# Mutating a helical minibinder against ribosomal protein L13

The starting design was a 74-residue helical minibinder that laid its third helix across the target, 50S ribosomal protein L13 from the Parcubacteria group. Every structure and outcome here came from a prediction, and none was tested in an assay.

Target sequence: MKHTIDAENKVLGRVANEAARLLLGKDSPAFQKNIVAGNVVEVINAGKMKMPEEKMMAEKYASHSGYPGSQKLISRKEVVEKKGVEALVRRAVYKMLPKNRLQDIRIKTLKVVK

Starting binder: GLSKEDAIEIYNELLEHRENDDVGGTEELIKRLSKKFGVSEDDLDWIFYLFNEKYEEYRKDEKKAVEVFRRVAQ

On binder helix 3, Trp46 and Tyr49 met target Leu12, while Asp42, Asp43 and Glu53 formed salt bridges with target Lys50, Lys55 and Arg91, respectively. Binder helices 2 and 5 flanked this patch. Each trial mutated the baseline, the best binder up to that point.

## Helix 3 and its flanks

Trial 1 combined L50E, E53Q and K54E around the end of helix 3. Leu50 had grazed target Glu59 and Arg76, Glu53 had paired with Arg91, and Lys54 had rested against Glu59. The modelled interaction got weaker. Glu50 bridged to target Arg76, but Gln53 lay against Lys95 and Glu54 only brushed Arg91. The new ion pair may not have repaid the lost one.

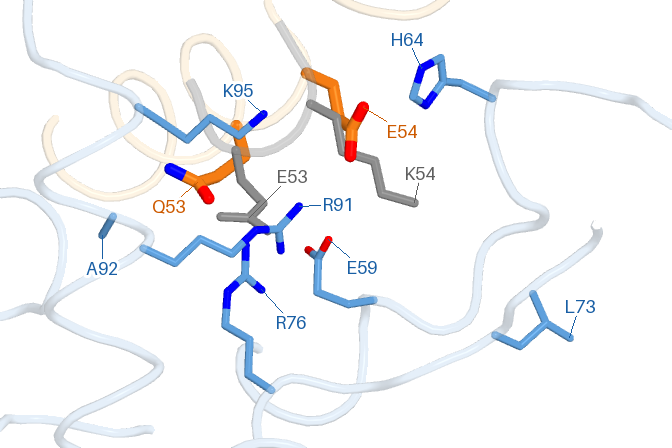
E53Q and K54E near target Glu59, Arg76 and Arg91, with old side chains gray, new ones orange and target residues blue. In every panel, a dashed line is a polar contact in that particular model; some don't hold up in repeat predictions, and the text doesn't count them.

Trial 2 made V23I in helix 2, where valine touched target Ala20, Arg21, Leu24 and Pro98. Predicted binding held steady. Isoleucine kept Ala20 and Leu24 and traded the others for Lys26 and Met96, so the extra carbon apparently just redistributed the packing.

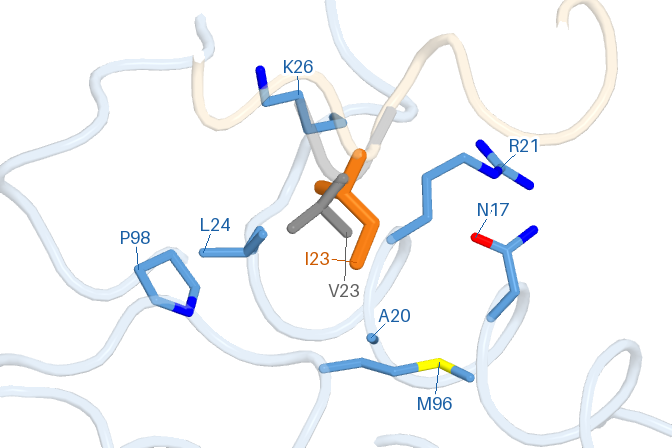
V23I beside target Ala20, Leu24 and Met96.

Trial 3 brought together D21E, K64R and V72E. Loop residue Asp21 had paired with target Lys33; on helix 5, Lys64 had touched target Ser63 and Val72 had hydrogen-bonded to Lys55 through its backbone. The binder was about as likely to bind, by the model. Glu21 lost its salt bridge while Arg64 and Glu72 gained bridges to target Glu59 and Lys55, perhaps an even exchange.

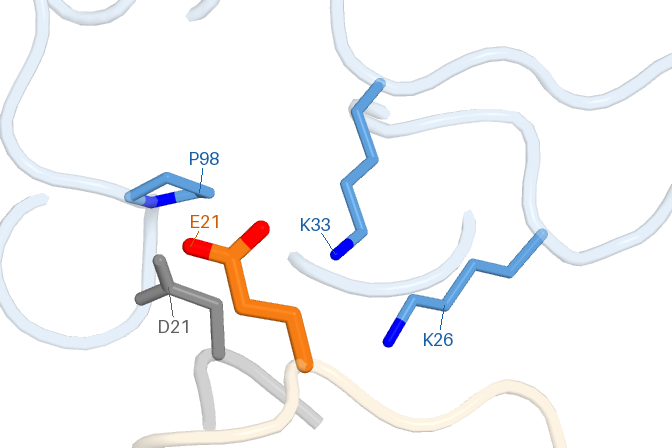
D21E near target Lys33 and Pro98.

In trial 4, D45G, N52D and K64L replaced residues touching target Val11 and Arg14, Met96, and Ser63, respectively. The modelled interaction hardly changed. Gly45 and Asp52 made only glancing contact, and Leu64 added target Ala62. New salt bridges from binder Asp42 to target Arg14 and binder Glu53 to target Arg76 may have compensated.

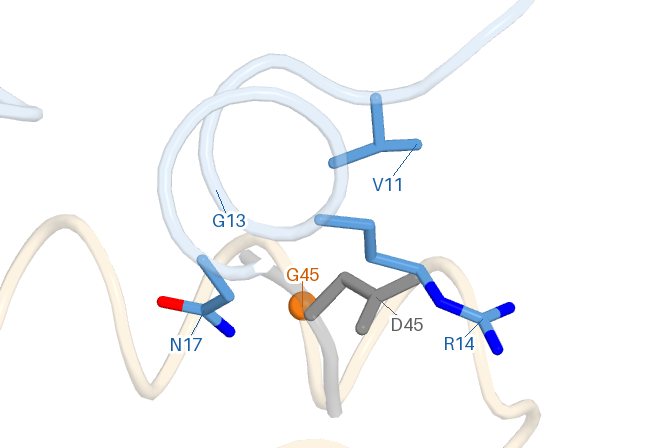
D45G facing target Val11, Gly13 and Arg14.

Trial 5 introduced W46Y, N52W and R71K. Trp46 had covered target Val11, Leu12, Lys55 and Met56 and hydrogen-bonded to the Lys55 backbone. Asn52 had touched target Met96, and Arg71 had met Tyr61 and Ala62. The set was predicted to weaken binding greatly. Tyr46 reached target Pro52 but lost Leu12, Met56 and the hydrogen bond; Trp52 stayed on Met96, and Lys71 had no lasting contact. Losing the broad indole ring is a plausible cause, though it was not isolated.

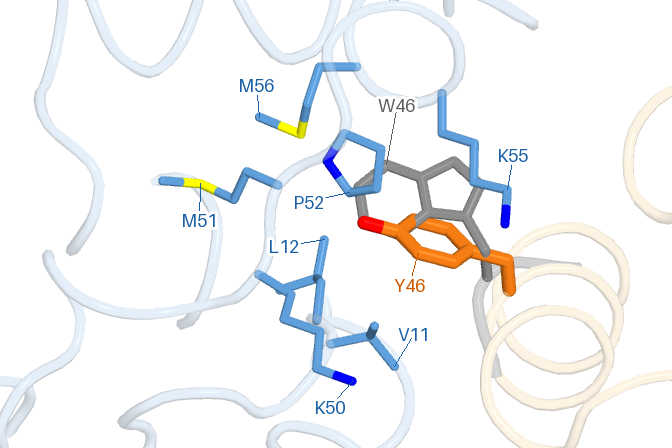
W46Y among target Val11, Leu12, Lys55 and Met56.

Trial 6 reversed a loop charge with D22R, where aspartate had skimmed target Lys26. Predicted binding was essentially unchanged. Arginine merely brushed target Lys26, Met96 and Leu97, suggesting a position too peripheral for charge to matter much.

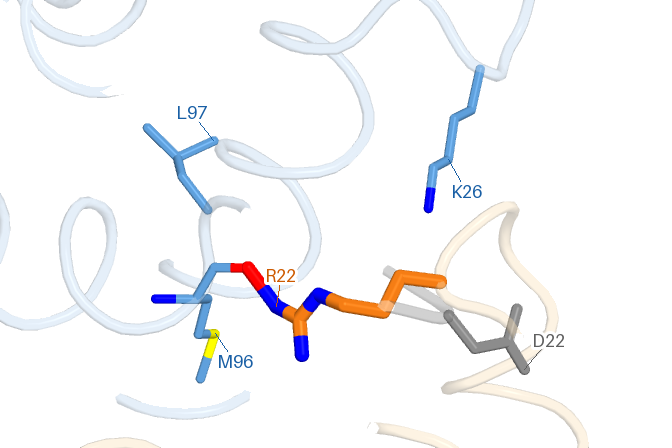
D22R near target Lys26, Met96 and Leu97.

Trial 7 made D42G, removing a helix 3 side chain that touched target Val11 and paired with Lys50. This was less likely to bind, by the model. Glycine kept only faint contact with Val11. The missing salt bridge probably mattered, and glycine's flexibility may also have loosened the helix.

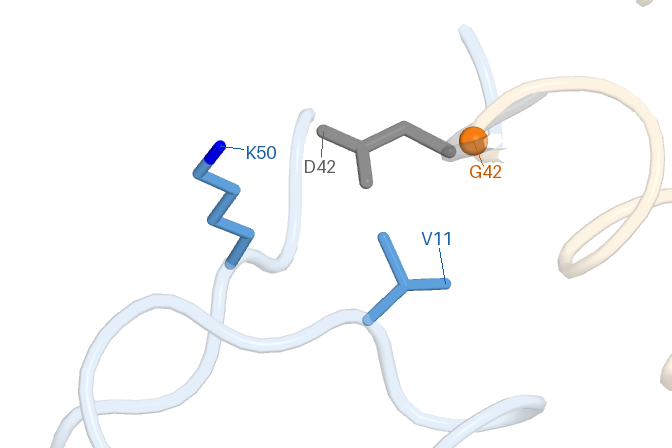
D42G beside target Val11 and Lys50.

## Helix 3 and the target surface around Arg14 and Met96

Trial 8 combined R18S, F48Y and E53A. Arg18, on helix 1, had sat near the like charge of target Lys99; Phe48 had touched target Asn17 and Met96, and Glu53 had bridged to Arg91. The modelled interaction became far weaker. No reliable placement of the binder emerged, so contacts could not show which mutation was responsible.

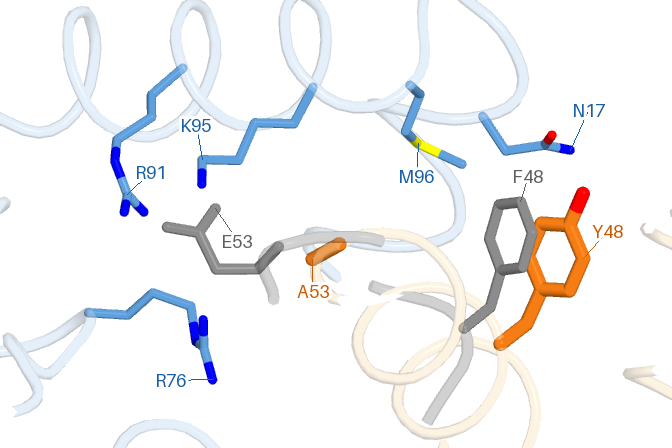
F48Y and E53A with target Asn17, Arg91 and Met96.

Trial 9 changed Arg18 and Phe48 again, adding a neighbour: R18Q, F48T and Y49I. Tyr49 had lain against target Leu12, Arg76 and Ala92, with a hydrogen bond to Arg76. Predicted binding fell sharply. Gln18 and Thr48 scarcely reached the target, and Ile49 met Leu12, Gly13 and Met96 but lost Arg76. Replacing aromatic rings with short, branched side chains probably left this surface poorly filled.

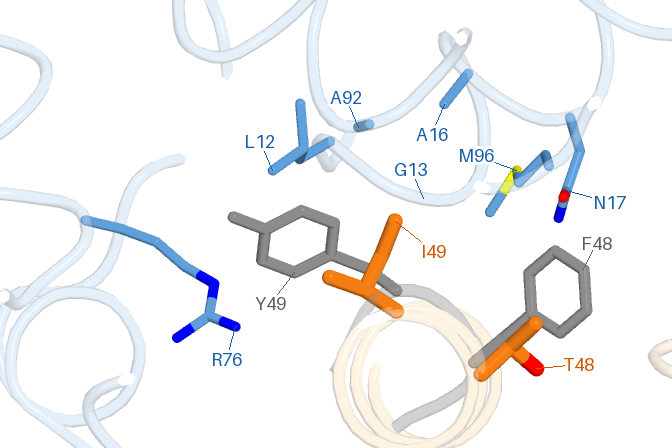
Y49I and F48T near target Leu12, Ala92 and Met96.

Trial 10 made D45H, at the aspartate lying against target Val11 and Arg14. The modelled interaction got stronger, and this became the baseline. Histidine contacted target Gly13, Arg14 and Asn17. Its ring may cover that stretch better than a short carboxylate, even though binder Asp21 lost its bridge to target Lys33.

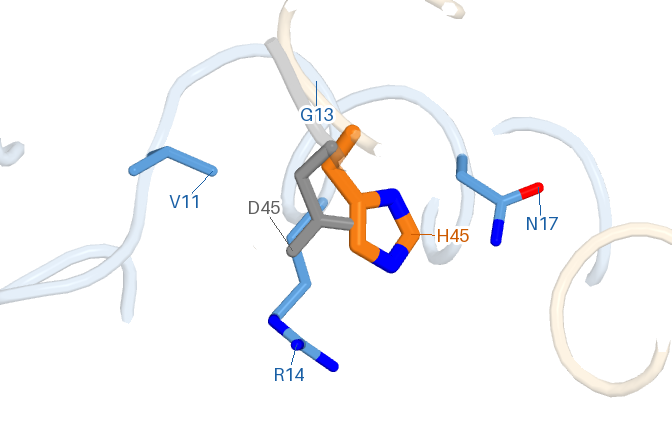
D45H against target Gly13, Arg14 and Asn17.

Trial 11 tried K54R in the loop after helix 3, where lysine now paired with target Glu59. Predicted binding stayed level. Arginine kept that salt bridge, so either positive side chain seemed to serve.

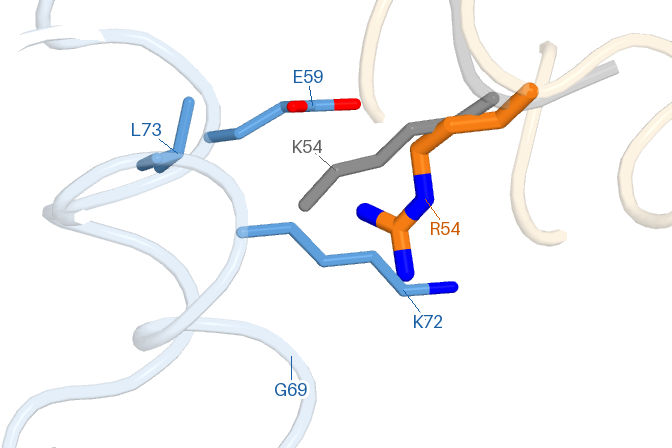
K54R next to target Glu59.

Trial 12 grouped H45G, E67R and V68A. His45 had covered target Gly13, Arg14 and Asn17; on helix 5, Glu67 had grazed target Ala62 and Val68 had touched Glu59 and Ala62. The binder was no more or less likely to bind, by the model. Gly45 made slight contact, Arg67 nothing steady, and Ala68 kept Glu59. Binder helix 2 gained contacts with target Arg14 and Asn17, possibly making up for the missing ring.

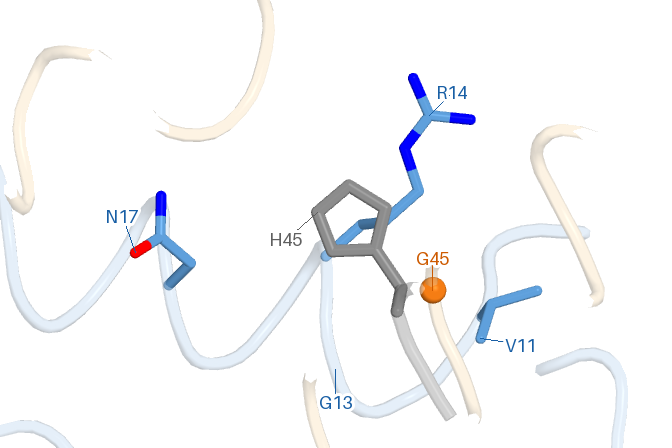
H45G opposite target Gly13, Arg14 and Asn17.

Trial 13 shortened an acid with E53D. In this baseline, Glu53 paired with target Arg76 and sat close to the like charge of Glu59. The modelled interaction was about as strong as before. Aspartate bridged to target Arg76 and Arg91, suggesting that charge mattered more than length.

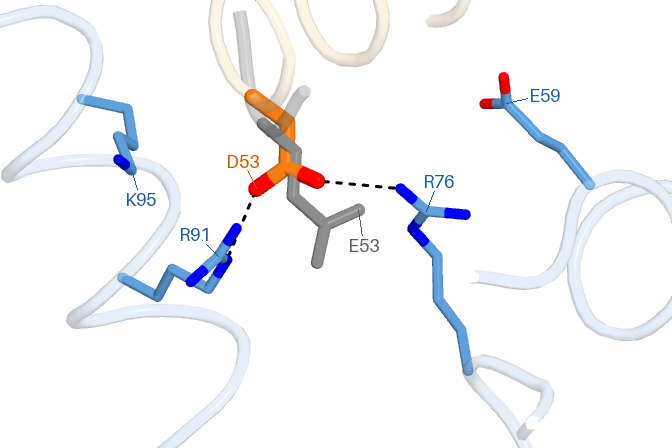
E53D near target Arg76 and Arg91.

Trial 14 combined R18S, N52S and E53K. Arg18 had hydrogen-bonded to the backbone of target Lys95, Asn52 had touched Met96, and Glu53 had paired with Arg76. The binder was much less likely to bind, by the model, and had no dependable position on the target. Lysine facing target arginines could be repelled, but the loss of binder Arg18 could also have contributed.

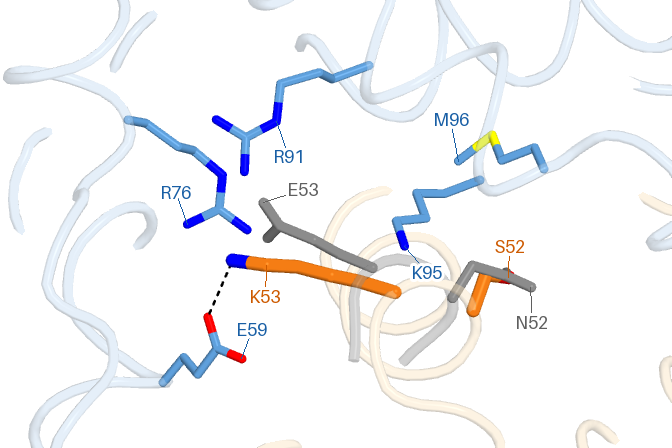
E53K and N52S with target Arg76, Arg91 and Met96.

## The outer helices and their neighbours

Trial 15 tested R71K alone, where arginine on helix 5 touched target Ala58 and Tyr61. Predicted binding did not move appreciably. Lysine kept Tyr61. Although the baseline had changed, this suggested that the other mutations drove the loss in trial 5.

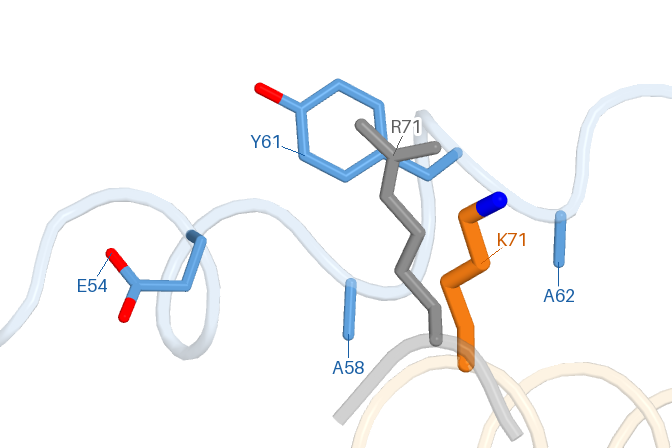
R71K beside target Ala58 and Tyr61.

Trial 16 introduced R18K, K54R and E67R. Arg18 had bonded to the target Lys95 backbone while close to Lys99, Lys54 had paired with target Glu59, and Glu67 had grazed Ala62. Together they were predicted to strengthen binding, and all were carried into the baseline. Lys18 kept the hydrogen bond without crowding Lys99, Arg54 kept the salt bridge, and Arg67 brushed target Ala62 and Ser65. Reduced repulsion is a plausible explanation, especially as K54R alone had been neutral, but R18K was never isolated.

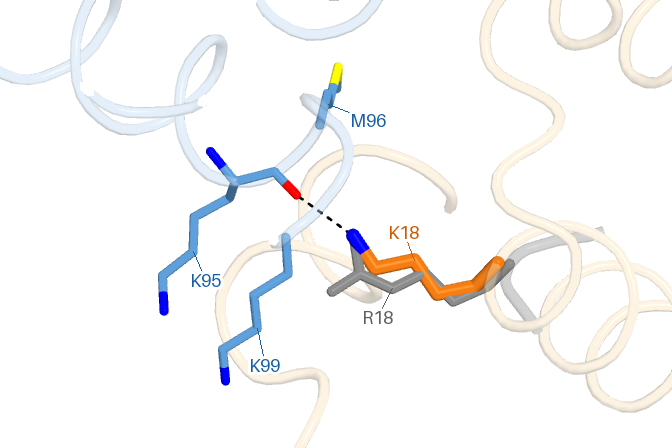
R18K near target Lys95 and Lys99.

Trial 17 made D21M, T26Y and D43Q. Asp21 had touched target Pro98, Thr26 had touched Asn17, and Asp43 had paired with Lys55. The modelled interaction weakened. Met21 stayed on Pro98 and Tyr26 added target Met96, but Gln43 held no steady contact. Binder Trp46 lost target Lys55 and Met56, and binder Phe48 lost Met96, so the missing charge or the added bulk may have unsettled helix 3.

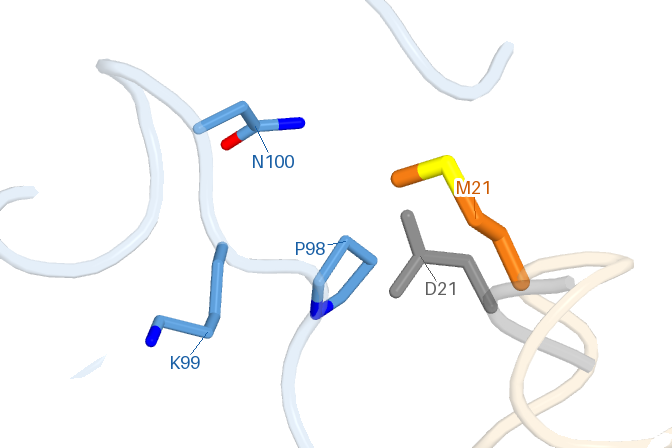
D21M beside target Pro98 and Lys99.

Trial 18 made H17A in helix 1, where histidine had no persistent target contact. This was predicted to weaken binding. Alanine made none either, so direct contacts did not explain the result. Binder Val23 and Thr26 lost contacts with the target, hinting at an indirect shift of helix 2.

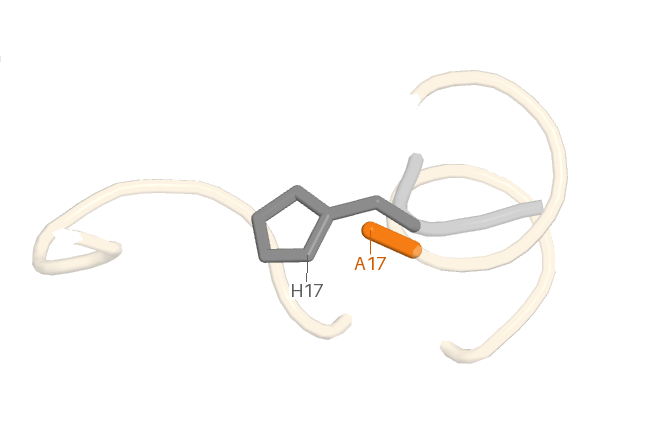
H17A, with no target residue near enough to be drawn.

Trial 19 combined Y49A, E53Q and E56T. Tyr49 had met target Leu12, Arg76 and Ala92, Glu53 now paired with Arg76 and Arg91, and Glu56 on helix 4 bridged to target Lys99. The modelled interaction got much weaker. Ala49 hardly reached the target, Gln53 lay against Tyr61 and Arg91 without salt bridges, and Thr56 lost contact. Packing and charge pairing disappeared together, and both probably contributed.

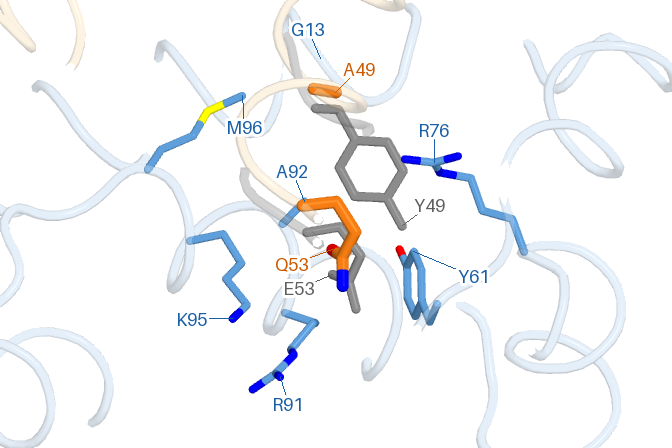
Y49A and E53Q near target Arg76, Arg91 and Ala92.

## The interface as a whole

The best design came from trial 16 and carried R18K, D45H, K54R and E67R. It was far more likely to bind than the start, by the model, and its interface was predicted with confidence.

Final binder: GLSKEDAIEIYNELLEHKENDDVGGTEELIKRLSKKFGVSEDDLHWIFYLFNERYEEYRKDEKKAVRVFRRVAQ

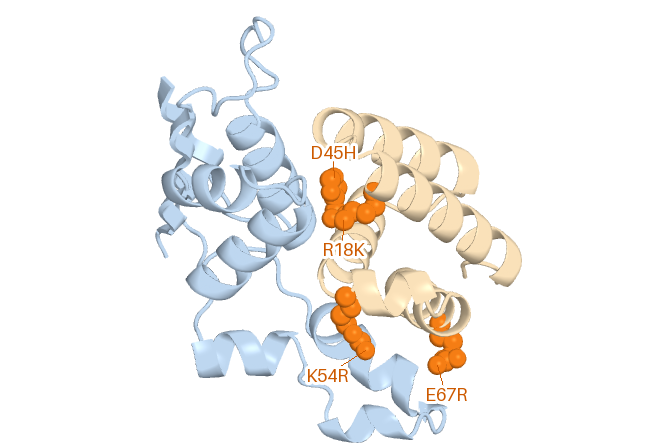
The final complex, with target pale blue, binder pale orange and side chains differing from the start as orange spheres.

The predictions favored a binder with an aromatic helix 3 bordered by acids. Binder Trp46 covered target Val11, Pro52, Lys55 and Met56, Phe48 met target Met96, and Tyr49 lay on target Leu12 and Ala92 while hydrogen-bonding to Arg76. Binder Asp42, Asp43 and an acid at 53 complemented target Lys50, Lys55 and the Arg76/Arg91 pair. Of these positions, only 42 and 53 were tested alone.

At the edges, the predictions favored histidine over aspartate at binder position 45, though glycine was tolerated alongside other mutations. They also favored a positive side chain at 54 facing target Glu59 and, tentatively, lysine at 18 reaching the target Lys95 backbone. They argued against shrinking the aromatics, neutralizing or reversing the helix 3 acids at 42, 43 and 53, and trimming binder His17 just because it made no steady contact.